# Reshaping an antibody against S-adenosylmethionine decarboxylase

The surface this antibody covered was a largely polar patch of helix and loop, rich in acidic side chains, with exposed tyrosines to one side. It belonged to the S-adenosylmethionine decarboxylase proenzyme of an Armatimonadota bacterium.

Target sequence: MPTQSTTPINGKGVGRQLIMECWECNDKIYSREAIEEALREAVRRANATLLATYVHEFEPYGVSAVAVNAESHIFIHTWPEMGYIAFDAFTCGDHAIPEEAARVIKEVFQPRRVKTYELLRGHWP

Starting antibody Fv: VH: QVQLQQPGAELVKPGASVKLSCKASGYTSKIYLMHWVKQRPGRGLEWIGRILVEAGFIKYNEKFKSKATLTVDKPSSTAYMQLSSLTSEDSAVYYCARLDTSKSLALAYWGQGTTVTVSS VL: QAVVTQESALTTSPGETVTLTCRSSTGDITTNGYVNWVQEKPDHLFTGLIGGTTNRLPGVPARFSGSLIGNKAALTITGAQTEDEAIYFCALLYGSDWVFGGGTKLTVL

This is the structural model for those sequences.
Amino acid sequence: MPTQSTTPINGKGVGRQLIMECWECNDKIYSREAIEEALREAVRRANATLLATYVHEFEPYGVSAVAVNAESHIFIHTWPEMGYIAFDAFTCGDHAIPEEAARVIKEVFQPRRVKTYELLRGHWP
Amino acid sequence: QVQLQQPGAELVKPGASVKLSCKASGYTSKIYLMHWVKQRPGRGLEWIGRILVEAGFIKYNEKFKSKATLTVDKPSSTAYMQLSSLTSEDSAVYYCARLDTSKSLALAYWGQGTTVTVSS
Amino acid sequence: QAVVTQESALTTSPGETVTLTCRSSTGDITTNGYVNWVQEKPDHLFTGLIGGTTNRLPGVPARFSGSLIGNKAALTITGAQTEDEAIYFCALLYGSDWVFGGGTKLTVL
Repeated sequence: MPTQSTTPINGKGVGRQLIMECWECNDKIYSREAIEEALREAVRRANATLLATYVHEFEPYGVSAVAVNAESHIFIHTWPEMGYIAFDAFTCGDHAIPEEAARVIKEVFQPRRVKTYELLRGHWP
Repeated sequence: QVQLQQPGAELVKPGASVKLSCKASGYTSKIYLMHWVKQRPGRGLEWIGRILVEAGFIKYNEKFKSKATLTVDKPSSTAYMQLSSLTSEDSAVYYCARLDTSKSLALAYWGQGTTVTVSS
Repeated sequence: QAVVTQESALTTSPGETVTLTCRSSTGDITTNGYVNWVQEKPDHLFTGLIGGTTNRLPGVPARFSGSLIGNKAALTITGAQTEDEAIYFCALLYGSDWVFGGGTKLTVL
């Protein structure tokens, strides 16, 4: 069973979750193949170790795709009829670069409007 | 099977506007995305733009941004393209085309085109 | 901006294999180009053949195949038939914009 490879920094938490809203994406948003390829490239660019992927296609369109990584996960969910992608990357440790995963999504799907949020996770009270 | 029905011809005067229709029919759920393409002899095909039906988002080829206006009437499953300030350069055959499935990302279904003739 | 180039005309014979090509002015065509191939027959009858560079659409004869060959996209007709005489266009997706090639007139003698 893989062990999550993380090192908390100064007791401030276990990781970061980058959440990105992508609106007015190009036509590739309709392609399961484009989404799956983007997911794999996002893992590679984030310097993460891919453990498993799962892709679910909805009717009539739409894809939910997840990569489970040694460092956490990357998740893409699409609403092609709205031109919208919901993206998040949760990463632990210092070597993973979730901003690079987000950049891949923007490069492939060319959203005209983007909003990004960051959450710090695992903060000890 | 999806069918895209367009009028065969439109004769219009220079400086006028024309609104071309593309009615989708057959056993399908919705028009999600409709493309428009211009064909002139010797000029091949030019992509004009496309409209995402549900959200109303439009992407134009910049060349056509001030010439064409794309709209859709969801209840009638009819897409429209209005061409404004017509000149002889606008005389062409205009097609609507629809992507098939997201898996293919293909312009699979085409109307038979509307021939627009701009004559003085 | 981006220009898509195709052979203007090709001639083949029934039973022969013919390959039509599609080249981008901006560089090599990769899987991210999402190449479409469309057939035009007389009276402006357009039919989609290939999407996503390699995916044959339902109802398209198996003799049609799409691929990447070197730095170009290719449509190969294996065992051409007389009814394959038509004009063939490729289209590429650059960012959010589709760009068509000039079309190849295929003659089958």

The structures were modeled, so every effect on binding is a prediction rather than a measurement. Numbering is sequential along each chain. Antibody residues are marked heavy or light, and unmarked residues belong to the target.

At the start, heavy R50 formed a salt bridge with D27, to which heavy H35 and light W98 also hydrogen-bonded. Each mutant was built on the best design so far, the parent sequence.

## 1. Heavy L52E + heavy F57D + light Y34L

Heavy L52 lay against Y30 and heavy F57 against E24, while light Y34 touched K28 and A34 and hydrogen-bonded to the A34 backbone. As a result of these mutations, predicted affinity fell sharply. No reliable complex emerged. Adding acids near an acidic surface could have hurt, as could losing the tyrosine's hydroxyl.

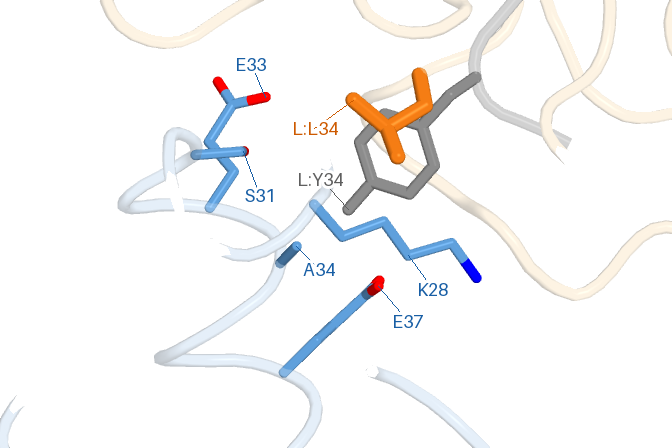
Light Y34L is shown near K28, A34 and E37, with the old side chain gray, the new one orange and target residues blue. Dashes in these pictures mark polar contacts in a single prediction; some don't hold up in repeat predictions, and the text doesn't count them.

## 2. Heavy A55I + light N32G

Heavy A55 touched M82, and the backbone of light N32 hydrogen-bonded to K28. The mutant's modeled grip loosened greatly. Its position on the target was uncertain. Branched isoleucine may have fitted poorly, or glycine may have made the light loop too flexible.

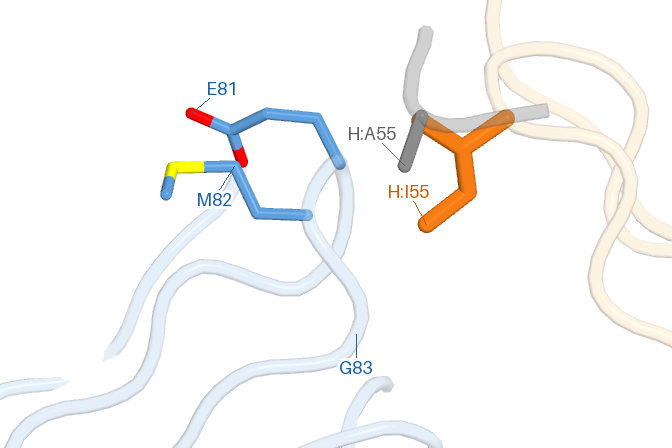
Heavy A55I is shown beside E81, M82 and G83.

## 3. Heavy Y32N + heavy S102T

Heavy Y32 rested on Y61, whereas heavy S102 had no lasting contact. The mutant was predicted to bind about as tightly as the parent sequence.

Neither new residue held the target, and the antibody shifted. Heavy K30 gained a salt bridge with E59 and heavy I31 met Y30, while heavy H35 lost its bond to D27. Gains and losses apparently balanced.

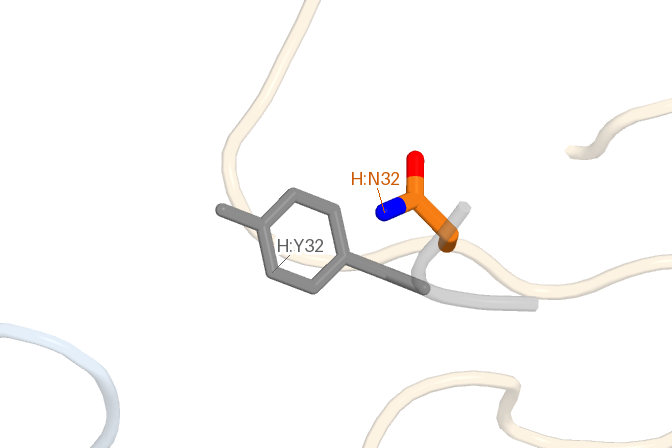
Heavy Y32N is shown with the old binder laid onto the new pose and no target residue close enough to draw.

## 4. Heavy A55G + heavy L105N

Heavy A55 sat against M82, and heavy L105, in CDR-H3, covered D27 and K28. The computed effect of this pair was much weaker binding. The model found no convincing placement. Both mutations removed nonpolar surface, which may have left too little to rest on the target.

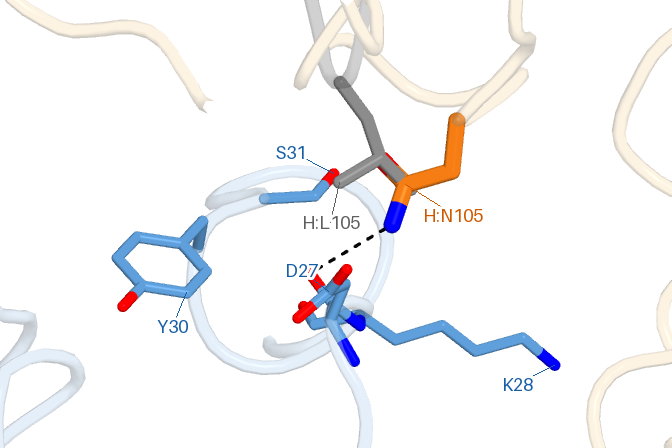
Heavy L105N is shown near D27, K28, Y30 and S31.

## 5. Heavy Y32N + heavy A55K

These mutations replaced the ring that met Y61 and the methyl group that met M82. Against the parent sequence, the mutant roughly tied on predicted affinity.

Heavy N32 made no steady contact, but heavy K55 reached Y61. The antibody shifted, with much the same gains and losses as in mutant 3, suggesting that the shared heavy Y32N drove the movement.

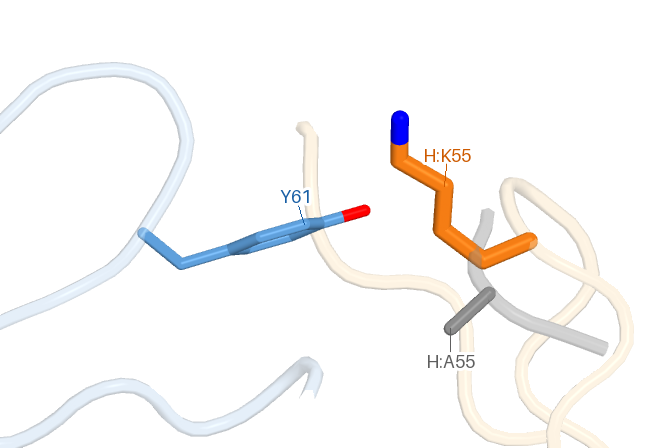
Heavy A55K is shown beside Y61, with the old binder laid onto the new pose.

## 6. Heavy S102I + light Y34L + light L93N

Heavy S102 had no regular partner, while light Y34 and light L93 both pressed on K28. With these mutations, computed affinity dropped steeply. No dependable pose remained. Lysine's long hydrocarbon stem favors nonpolar neighbors, and disturbing both may have been costly, though light Y34L was again not tested alone.

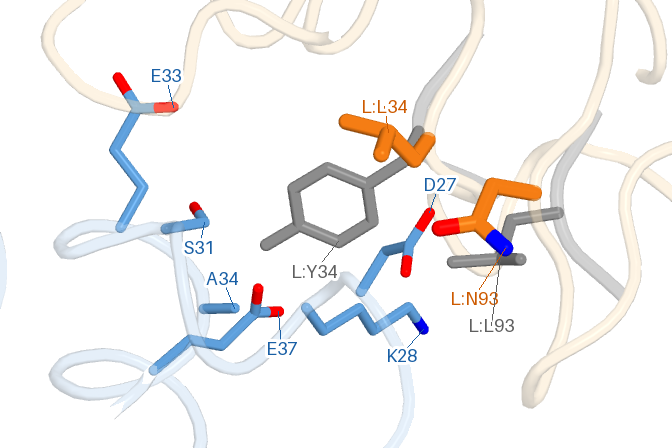
Light Y34L + light L93N are shown near D27, K28 and A34, with the mutant laid onto the earlier design's pose.

## 7. Heavy L99R + heavy S102V

Heavy L99 lay against D27, and heavy S102 had no steady hold on the target. The mutant's predicted grip became far looser. It could not be placed reliably. Arginine can pair with aspartate, but D27 already had heavy R50, so another large cation may have crowded the site.

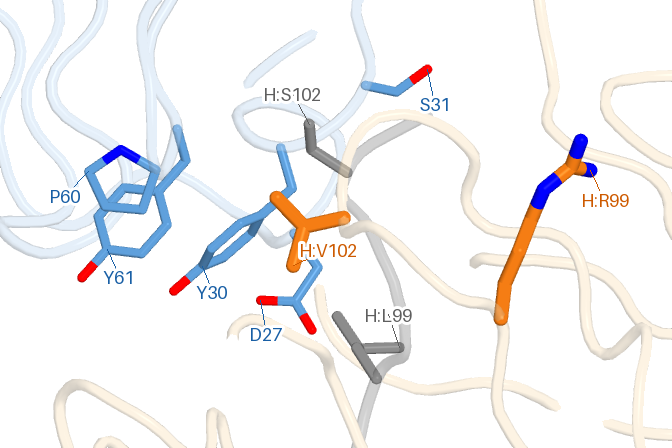
Heavy L99R + heavy S102V are shown near D27, Y30 and Y61.

## 8. Heavy L52D + light N32L

Heavy L52 touched Y30, and light N32 held K28 through its backbone. The modeled complex was much tighter than that of the parent sequence, and this mutant took its place.

In a shifted pose, heavy D52 lay against Y30 and Y61 and hydrogen-bonded to both, as suits a carboxylate facing tyrosine hydroxyls. Light L32 kept the backbone bond and added packing on E37, E41 and V108. Heavy K59 found the C25 backbone, though heavy H35 released D27. Either mutation could have supplied the gain. Glutamate at heavy 52 had fared badly in mutant 1, but it was longer and had different companions.

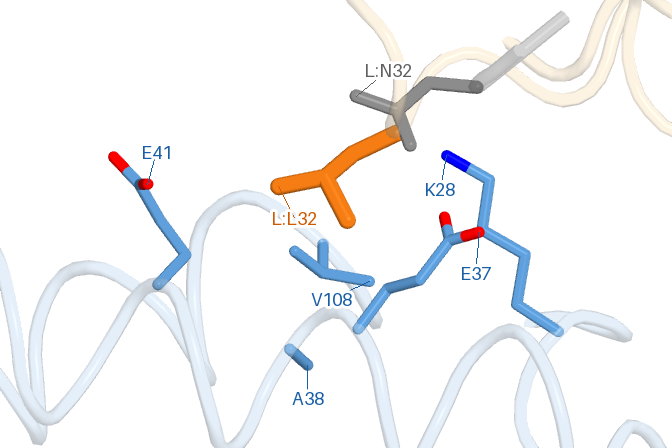
Light N32L is shown among K28, E37, E41 and V108.

## 9. Heavy F57W + light G95L

Heavy F57 now rested on M82, and the light G95 backbone hydrogen-bonded to N26. The expected effect of the pair was weaker binding.

Heavy W57 met G83 instead, while light L95 kept its bond and touched Q110. Light L32, however, lost E41 and V108. The added bulk perhaps nudged the light chain off its seat.

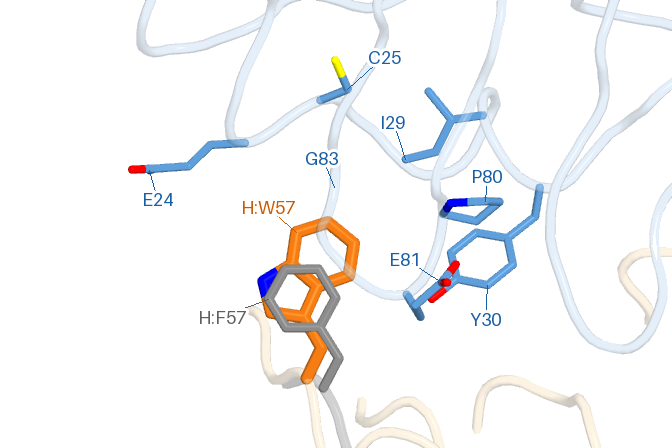
Heavy F57W is shown near P80, E81 and G83.

## 10. Heavy S104D + light L32Y

Heavy S104 hydrogen-bonded to E33, and light L32 lay across E37, E41 and V108. Against the parent sequence, this mutant lost on predicted affinity.

Heavy D104 let go of E33, plausibly through charge repulsion. Light Y32 kept only the backbone bond to K28, and light Y34 lost its bonds to E33 and E37. The ring seemed a poorer fit than leucine.

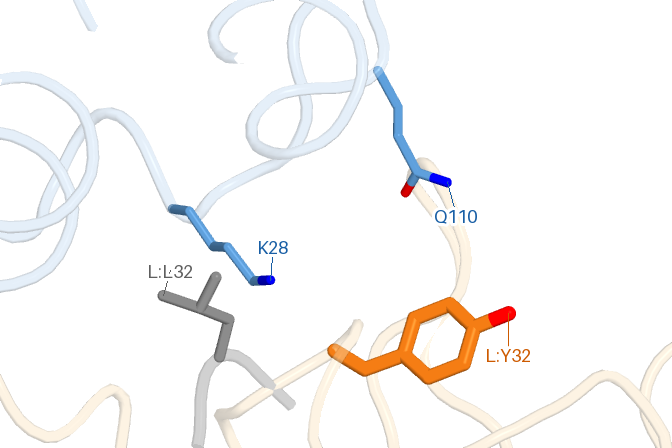
Light L32Y is shown near K28 and Q110, with the old binder laid onto the new pose.

## 11. Heavy T101V + light T31K + light T54S

Heavy T101 touched Y30, light T31 grazed E37, and light T54 had no stable contact. As a result of these mutations, modeled affinity decreased.

Heavy V101 still met Y30, and light S54 stayed unengaged. Light K31 formed a salt bridge with E41 but came close to the positive R44. That repulsion, and the loss of light G95's bond to N26, may have outweighed the bridge.

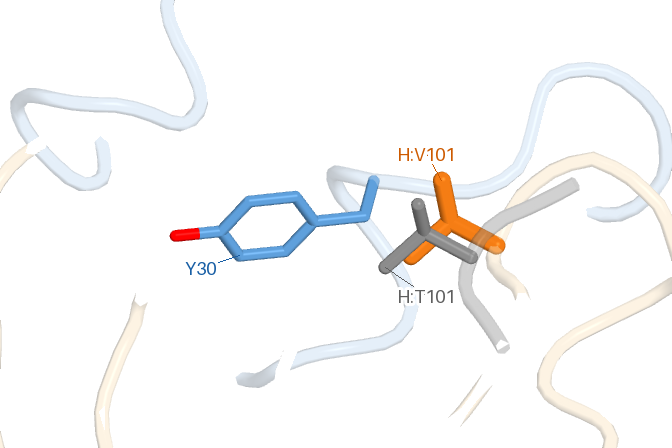
Heavy T101V is shown beside Y30.

## 12. Heavy L33Y + light T31H

Heavy L33 nestled against D27 and Y30, while light T31 only brushed E37. The mutant's computed grip slackened severely. No trustworthy complex was found. Given leucine's central position, an oversized tyrosine was the likelier cause.

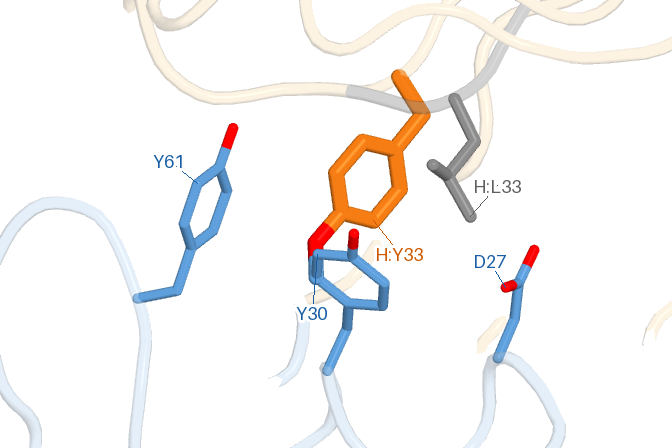
Heavy L33Y is shown near D27, Y30 and Y61.

## 13. Heavy L33A + light S96A

Here the leucine against D27 and Y30 was shortened, and light S96, which skimmed N26 and R112, lost its hydroxyl. The complex was predicted to be far weaker than with the parent sequence. Its arrangement was unresolved, but alanine could have left a gap beside Y30.

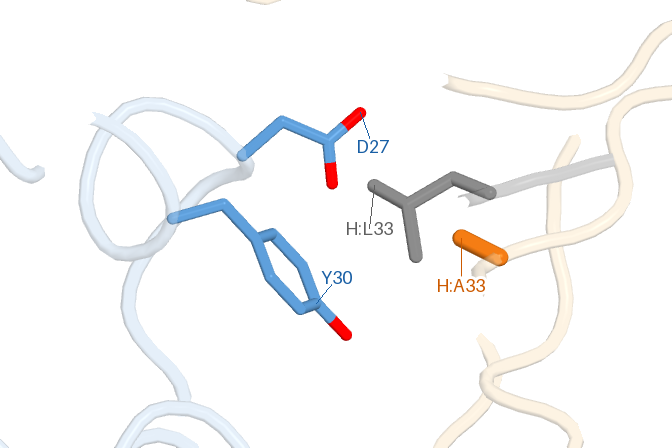
Heavy L33A is shown beside D27 and Y30.

## 14. Heavy F57Y + light Y94H

Heavy F57 touched M82, and light Y94 had no lasting partner. The predicted effect was stronger binding, and this mutant became the parent sequence.

Heavy Y57 spread across E81, M82 and G83, and heavy K59 gained a bond to the E24 backbone, although light L32 lost E41. Light H94 remained unengaged. Tyrosine probably suited this polar edge by adding reach without tryptophan's width, but an indirect effect of the histidine remained possible.

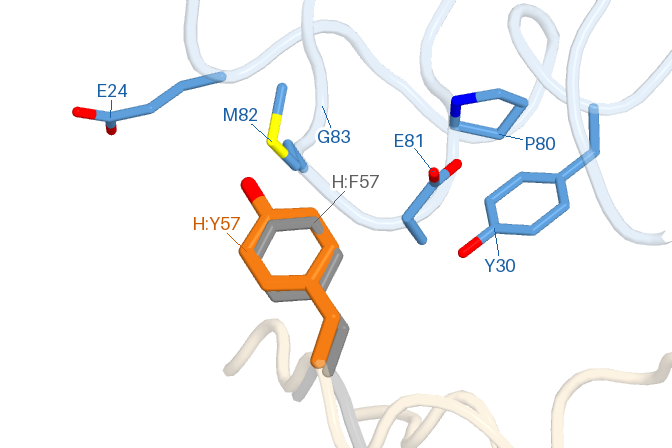
Heavy F57Y is shown beside E81, M82 and G83.

## 15. Heavy I31L + heavy L33E

Heavy I31 leaned on P60 and Y61, and heavy L33 on D27 and Y30. Against the parent sequence, the mutant lost heavily on predicted affinity. No credible pose emerged, and glutamate may have repelled D27. Larger, smaller and charged replacements for heavy L33 had all fared poorly, though always alongside another mutation.

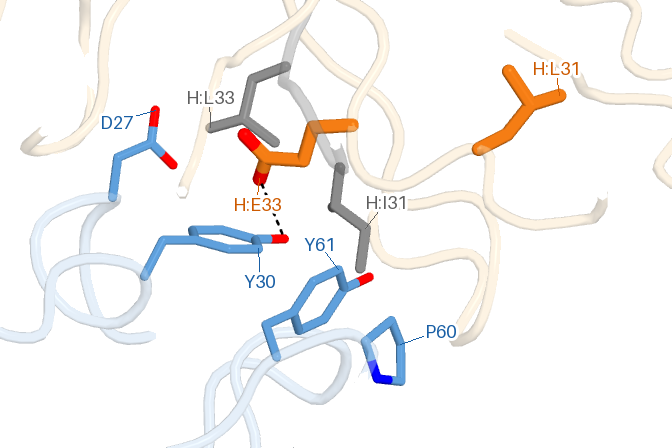
Heavy I31L + heavy L33E are shown near D27, Y30, P60 and Y61.

## 16. Heavy G56D + heavy L105F + light S96T

Heavy G56 had no steady contact, heavy L105 touched K28 and S31, and light S96 grazed E24 and N26. With these mutations, predicted affinity increased, and all were kept.

Heavy F105 covered D27 as well as K28 and S31. Light T96 settled against N26 and R112, hydrogen-bonding to the arginine, while heavy D56 stayed unengaged. Light L32 regained E41, though heavy A55 lost Y61. Fuller packing seemed to help, but no mutation could be credited alone.

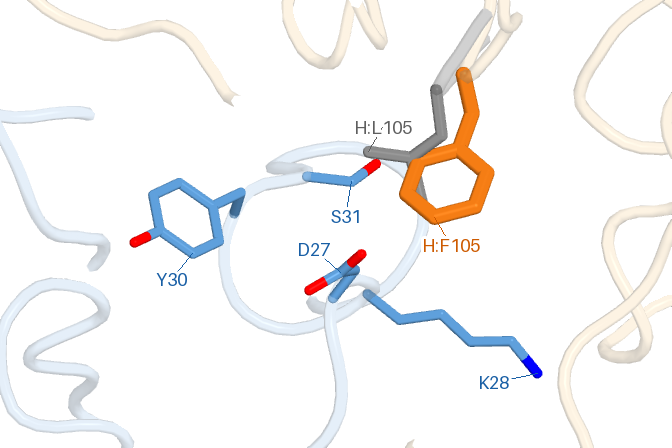
Heavy L105F is shown near D27, K28, Y30 and S31.

## What this target wants from a binder

The best design was mutant 16, predicted to bind far better than the start. It carried heavy L52D + G56D + F57Y + L105F and light N32L + Y94H + S96T.

Final sequence: VH: QVQLQQPGAELVKPGASVKLSCKASGYTSKIYLMHWVKQRPGRGLEWIGRIDVEADYIKYNEKFKSKATLTVDKPSSTAYMQLSSLTSEDSAVYYCARLDTSKSFALAYWGQGTTVTVSS VL: QAVVTQESALTTSPGETVTLTCRSSTGDITTLGYVNWVQEKPDHLFTGLIGGTTNRLPGVPARFSGSLIGNKAALTITGAQTEDEAIYFCALLHGTDWVFGGGTKLTVL

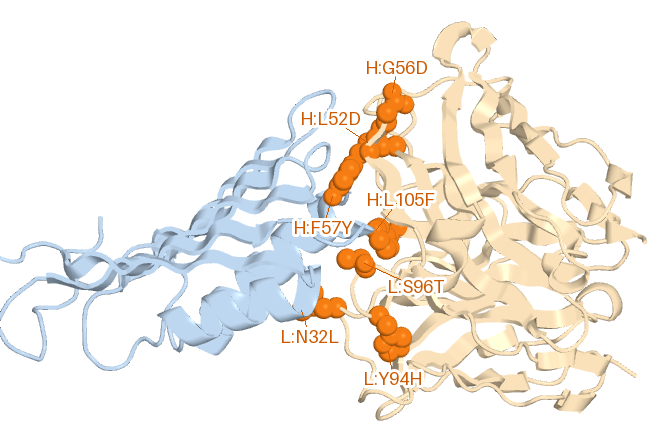
The whole final complex is shown with the target pale blue, the binder pale orange and side chains that differ from the start as orange spheres.

The predictions favored an interface centered on D27, K28 and Y30. D27 took a salt bridge from heavy R50 and a hydrogen bond from light W98, with nonpolar cover from heavy L33, L99 and F105. K28 was flanked by heavy F105, light L93 and light Y34, whose hydrogen bonds also reached A34 and E37.

Around that center, the models preferred a short acid at heavy 52 for Y30 and Y61, tyrosine at heavy 57 along E81 to G83, and leucine at light 32 against the helices. R112 paired with the hydroxyl of light T96 and the charge of light D97.

The predictions discouraged replacing heavy L33 or light Y34, and adding bulk such as tryptophan at heavy 57 or tyrosine at light 32. They also counted against new acids beside D27 or E33, and new cations near R44 or the already paired D27. Because the mutations always came in groups, each of these preferences remains an inference.